# A nanobody against a Parcubacteria endonuclease

The nanobody covered a mostly helical surface on an endonuclease from the Parcubacteria group, along with a short loop and a neighbouring strand. Aromatic and charged side chains lay side by side there. Structures were computed, as was every judgement that a substitution strengthened, weakened or maintained binding; nothing was measured.

Target sequence: MEEHIVYILISEVKEHWSYVGSTSNMTQRFKDHQSGKTKSTKAFRPLKIIHIEKFVSFEEARQRELYLKTGFGREEKANIVRHSGIV

Starting nanobody: QVQLQESGGGLVQAGGSLRLSCTTSGLTSSITEISWFRQAPGEEREFVGAIRLRDGKLDYADSVKGRFTISRDNAKNTFYLQMNSLKTEDTAVYYCAARYVSRTNPYRGLFYWGQGTQVTVSS

Numbering ran sequentially along each chain, without an antibody scheme. All substitutions were in the nanobody, and each step was compared with the current lead, initially the starting design.

## The CDR loops across the helical face

Step 1 combined E to N at position 33 with Y to G at position 107, and predicted affinity decreased. In CDR1, E33 had hydrogen-bonded to target Y67 and touched F72; in CDR3, Y107 had rested against target E53 and R64. The variant could not be placed reliably, leaving its contacts unknown.

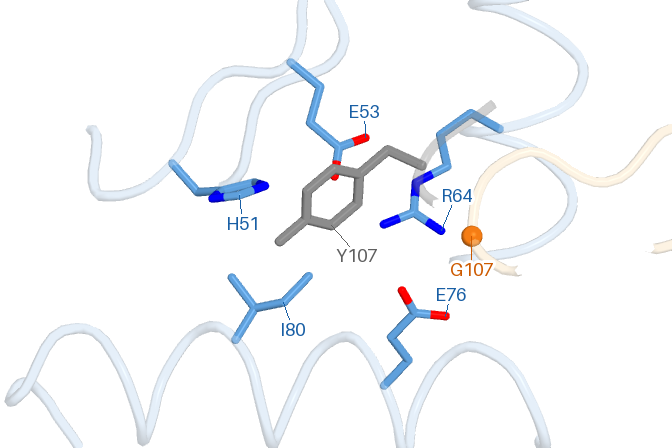
Y to G at position 107 near target E53 and R64, with the old side chain gray, the new orange and target residues blue. In every panel, a dashed line is a polar contact in that particular model; the text follows the consensus of the predictions, so the two can differ.

Predicted affinity also decreased in step 2, with I to L at position 51 and R to G at position 52, both in CDR2. I51 had only grazed target F72, whereas R52 had packed against it and formed a salt bridge with E75. No dependable pose emerged, but glycine could supply neither interaction.

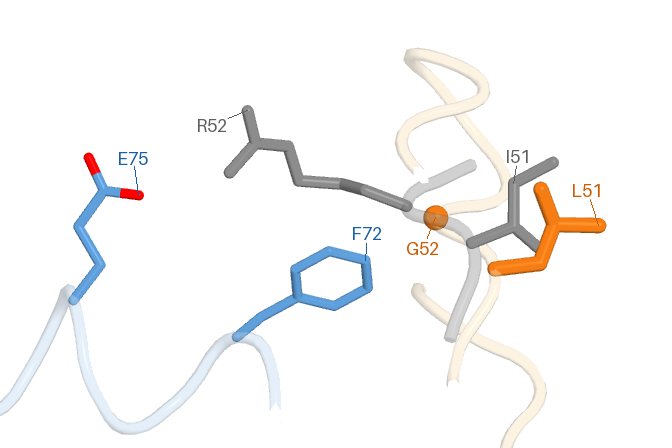
R to G at position 52 and I to L at position 51, beside target F72 and E75.

Step 3 introduced G to L at position 109 and L to F at position 110, decreasing predicted affinity. These CDR3 residues had brushed target Q63 and leaned on E60, respectively. Added bulk may have crowded the loop, though the variant's placement was uncertain.

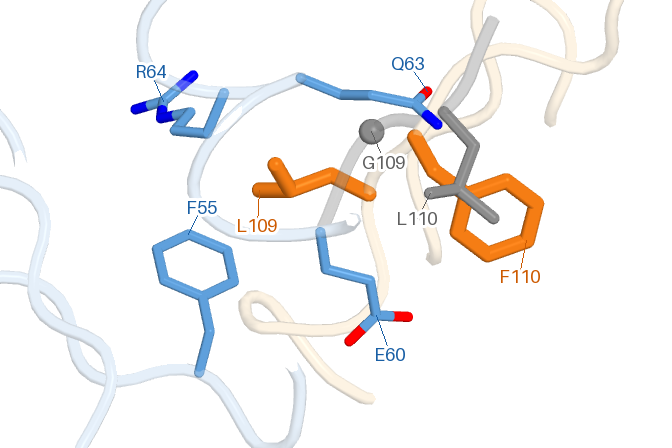
G to L at position 109 and L to F at position 110, near target E60 and Q63.

In step 4, I to P at position 51 and Y to L at position 107 decreased predicted affinity. Proline might have distorted CDR2, or leucine might have fitted target E53 and R64 poorly. Without a trustworthy pose, both remained conjecture.

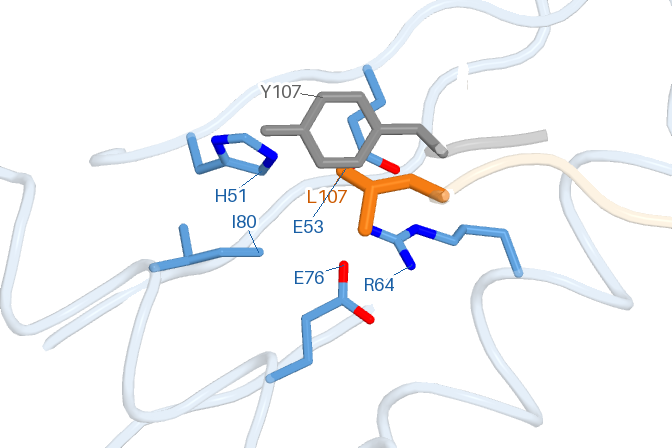
Y to L at position 107, overlaid on the earlier pose near target E53 and R64.

Step 5 paired E to W at position 33 with Y to Q at position 107; predicted affinity decreased. Tryptophan put a bulky ring where an acid had bonded to target Y67, and glutamine removed the ring beside R64. The new contacts were unresolved.

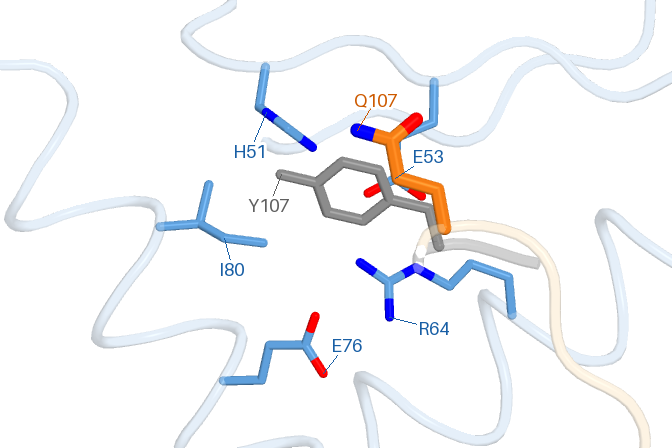
Q replacing Y at position 107, superimposed on the earlier pose beside target E53 and R64.

## The patch around target F72

With E to I at position 33 and D to S at position 59, step 6 decreased predicted affinity. D59, in CDR2, had touched target G71 and F72 and paired with R74. Neither its salt bridge nor the side-chain hydrogen bond from position 33 was chemically possible any longer, and no clear pose was found.

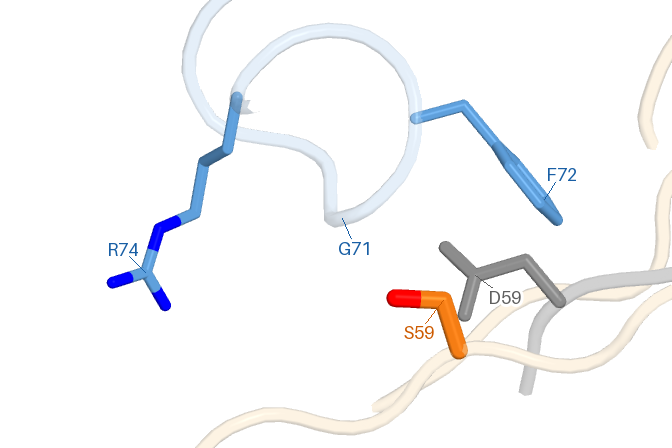
D to S at position 59, near target G71, F72 and R74.

Step 7, L to A at position 58 and D to L at position 59, left predicted affinity about the same. L58 had scarcely reached target F72. Leucine at 59 could not pair with R74, suggesting that this salt bridge was dispensable, although the pose was doubtful.

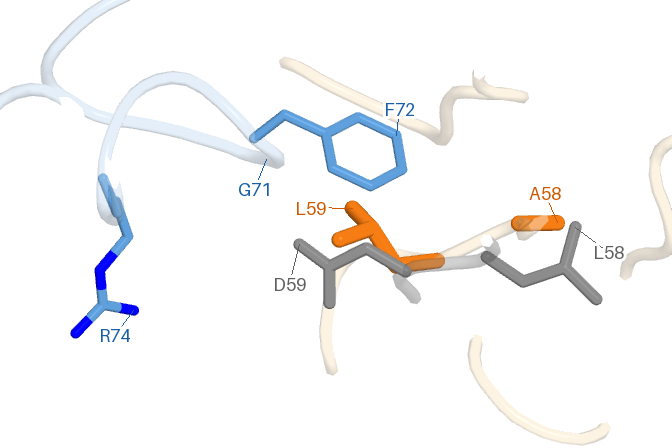
L to A at position 58 and D to L at position 59, by target F72 and R74.

Predicted affinity held steady in step 8, with K to R at position 57 and R to K at position 108. In CDR2, R57 preserved lysine's packing on target F72 and salt bridge with E75. In CDR3, K108 gave up arginine's bridge to target E60 and lay against F55.

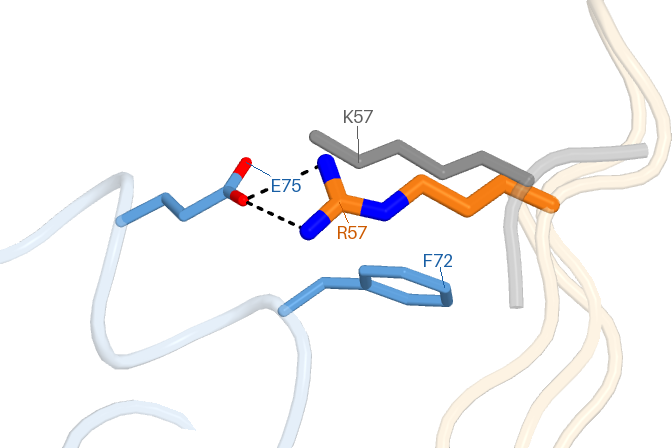
K to R at position 57, alongside target F72 and E75.

Step 9 made D to Y at position 59 and L to Y at position 110, with little change in predicted affinity. Y59 still touched target G71 and F72, and a hydrogen bond to R74 replaced the salt bridge. Position 110 shifted from target E60 to Q63.

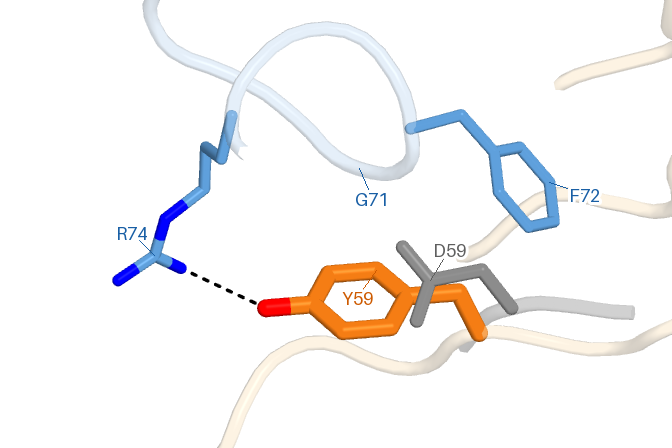
D to Y at position 59, with target G71, F72 and R74.

In step 10, E to A at position 33 and S to G at position 102 decreased predicted affinity. S102, in CDR3, had made no lasting target contact, so losing the bond from E33 to target Y67 was a plausible cause. Glycine could also have loosened the loop, and the binding geometry was uncertain. The starting design remained the current lead.

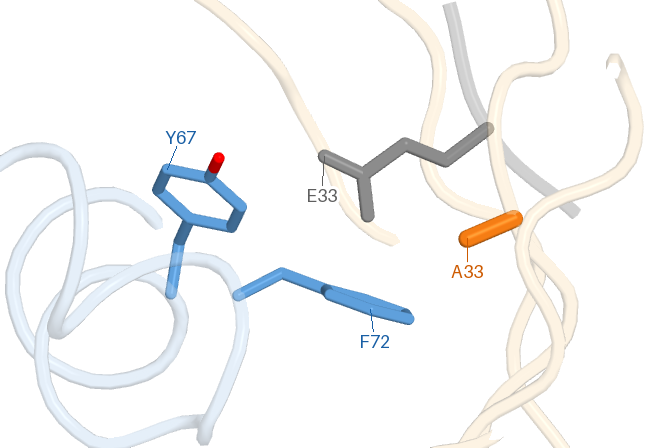
E to A at position 33, next to target Y67 and F72.

## Target E53, R64 and Y67

Step 11 brought Y to R at position 107 and L to I at position 110, and predicted affinity increased. R107 kept the packing against target E53 and R64 and added a salt bridge with E53, which perhaps outweighed its proximity to the positive R64. I110 left target E60 and only skimmed Q63. Both substitutions entered the current lead, their contributions unseparated.

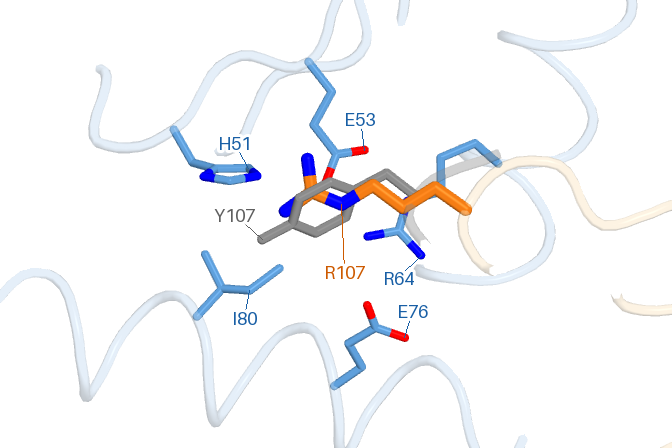
Y to R at position 107, near target E53 and R64.

Step 12 combined L to T at position 58 with R to Y at position 107, decreasing predicted affinity. No reliable pose resulted. Since position 58 had been marginal to the interface, losing the salt bridge with target E53 seemed the likelier explanation.

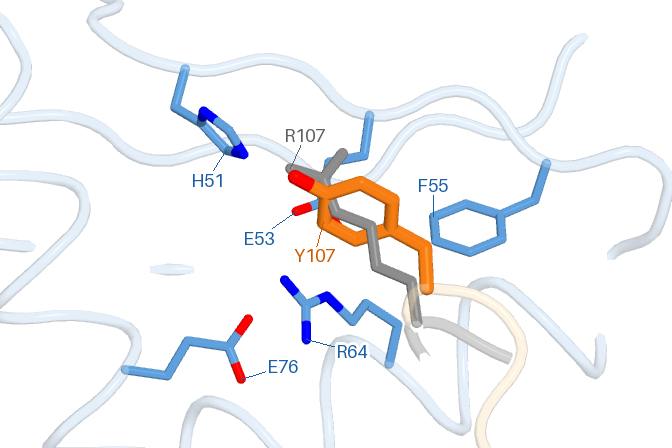
R to Y at position 107, among target H51, E53 and R64.

In step 13, E to D at position 33 and I to P at position 51 decreased predicted affinity sharply. In the current lead, E33 had only brushed target Y67 and F72, and I51 had grazed F72. Such light contacts did not explain the drop, and the variant's position was unclear. Proline may have strained the backbone.

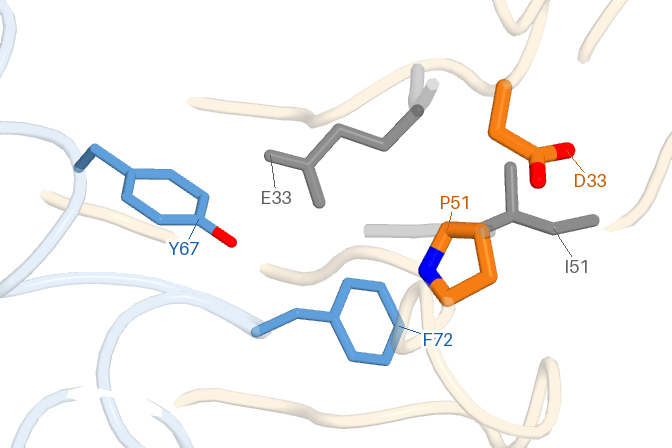
E to D at position 33 and I to P at position 51, laid onto the earlier pose near target Y67 and F72.

Predicted affinity decreased in step 14, after R to K at position 107 and F to Q at position 111. F111, in CDR3, had packed against target L66 and Y67 while forming a backbone hydrogen bond to Q63. Glutamine lacked its ring, and lysine kept arginine's charge without its broad, flat tip. Either could have mattered; the new contacts could not be established.

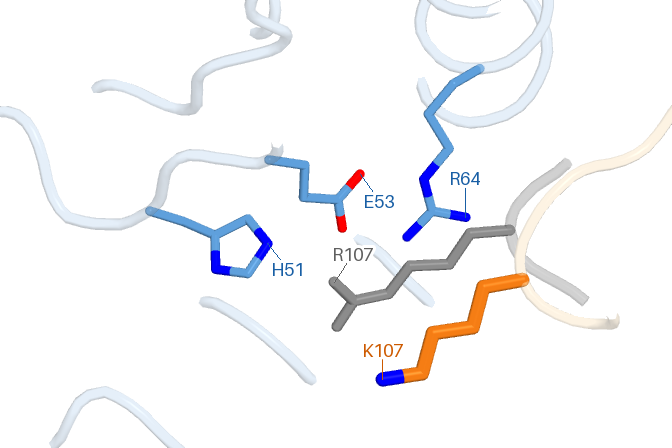
R to K at position 107, overlaid on the earlier pose by target E53 and R64.

Step 15 made I to V at position 31 and R to Y at position 99, and predicted affinity increased greatly. Position 31, in CDR1, had no steady contact before or after. In CDR3, Y99 retained arginine's packing on target Y67 without placing a positive charge near R64, plausibly relieving repulsion, though it was never tested alone. Meanwhile, E33 gained packing and a hydrogen bond to the backbone of target F72, and D59 lost touch with G71. This pair was carried into the current lead.

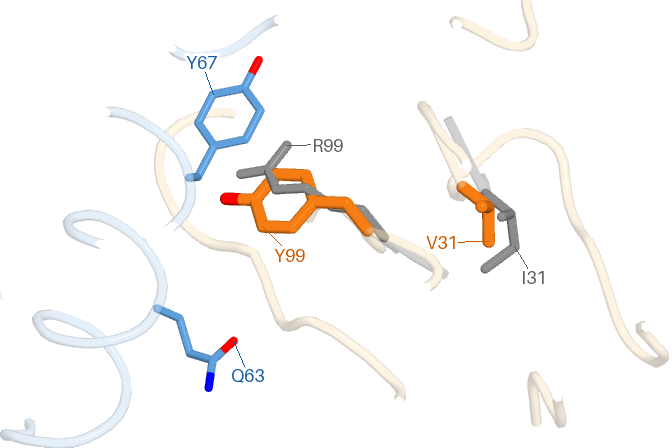
R to Y at position 99 and I to V at position 31, with target Q63 and Y67.

## The edge at target E60

Step 16, T to R at position 104 and R to K at position 108, left predicted affinity essentially unchanged. Position 104, in CDR3, made no consistent contact with either side chain. K108 maintained the salt bridge with target E60 and also packed against it.

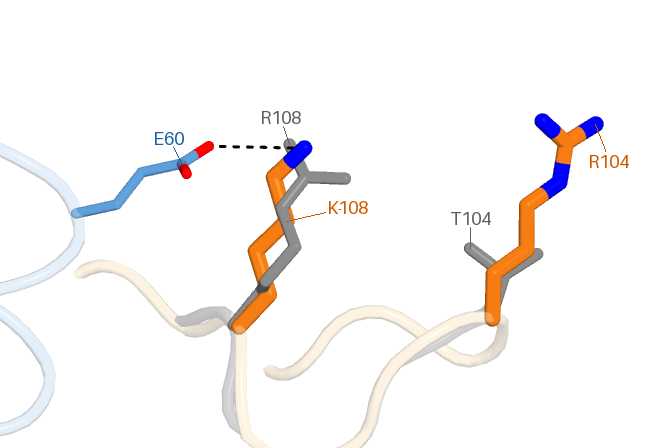
T to R at position 104 and R to K at position 108, near target E60.

In step 17, R to S at position 54 accompanied R to K at position 108, and predicted affinity barely moved. Neither residue at CDR2 position 54 engaged the target steadily, while lysine again paired with target E60.

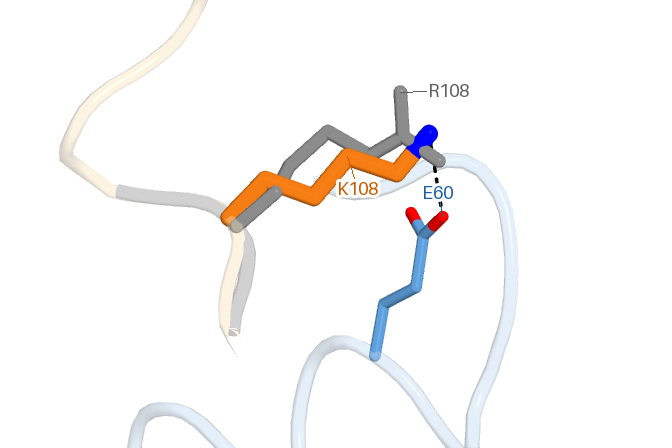
R to K at position 108, beside target E60.

Step 18 joined T to Y at position 104 with R to K at position 108; predicted affinity stayed similar. The new ring found no stable partner, and K108 reproduced its contacts with target E60. None of these three variants replaced the current lead.

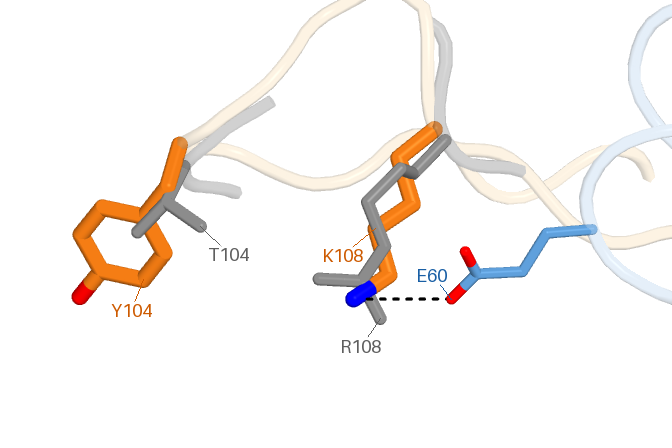
T to Y at position 104 and R to K at position 108, with target E60.

## The interface as a whole

The best design came from step 15 and carried V31, Y99, R107 and I110. Its predicted affinity was far above the starting design's, and its modelled interface was moderately confident.

Final nanobody: QVQLQESGGGLVQAGGSLRLSCTTSGLTSSVTEISWFRQAPGEEREFVGAIRLRDGKLDYADSVKGRFTISRDNAKNTFYLQMNSLKTEDTAVYYCAAYYVSRTNPRRGIFYWGQGTQVTVSS

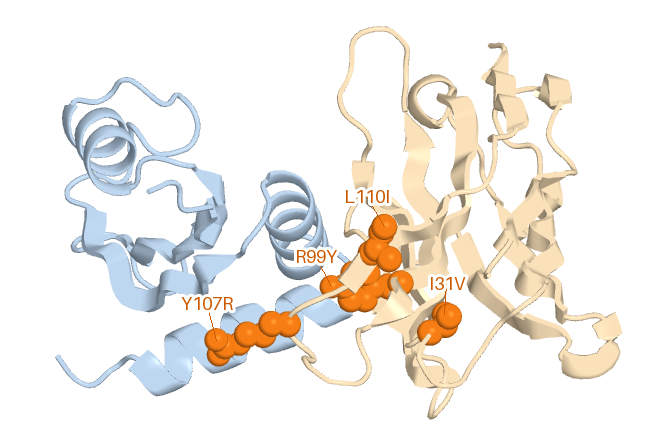
The final complex, with the target pale blue, the nanobody pale orange and side chains differing from the start as orange spheres.

The predictions favored a nanobody that covered the target's aromatic residues and matched the surrounding charges. Target F72 was enclosed by nanobody E33, A50, R52, K57 and D59, with positive side chains at 52 and 57 meeting target E75. Aromatic rings at 99 and 111 suited target Y67, while framework F37, F47 and W113 covered target L66, T70 and G71. Arginine was favored at 107, facing target E53. Position 108 accepted arginine or lysine near target E60, and position 59 tolerated leucine or tyrosine.

Because substitutions came in pairs, the cautions were tentative. The predictions favored keeping E33 and avoiding proline at 51, glycine at 52, a positive charge at 99, combined bulk at 109 and 110, and loss of the ring at 111.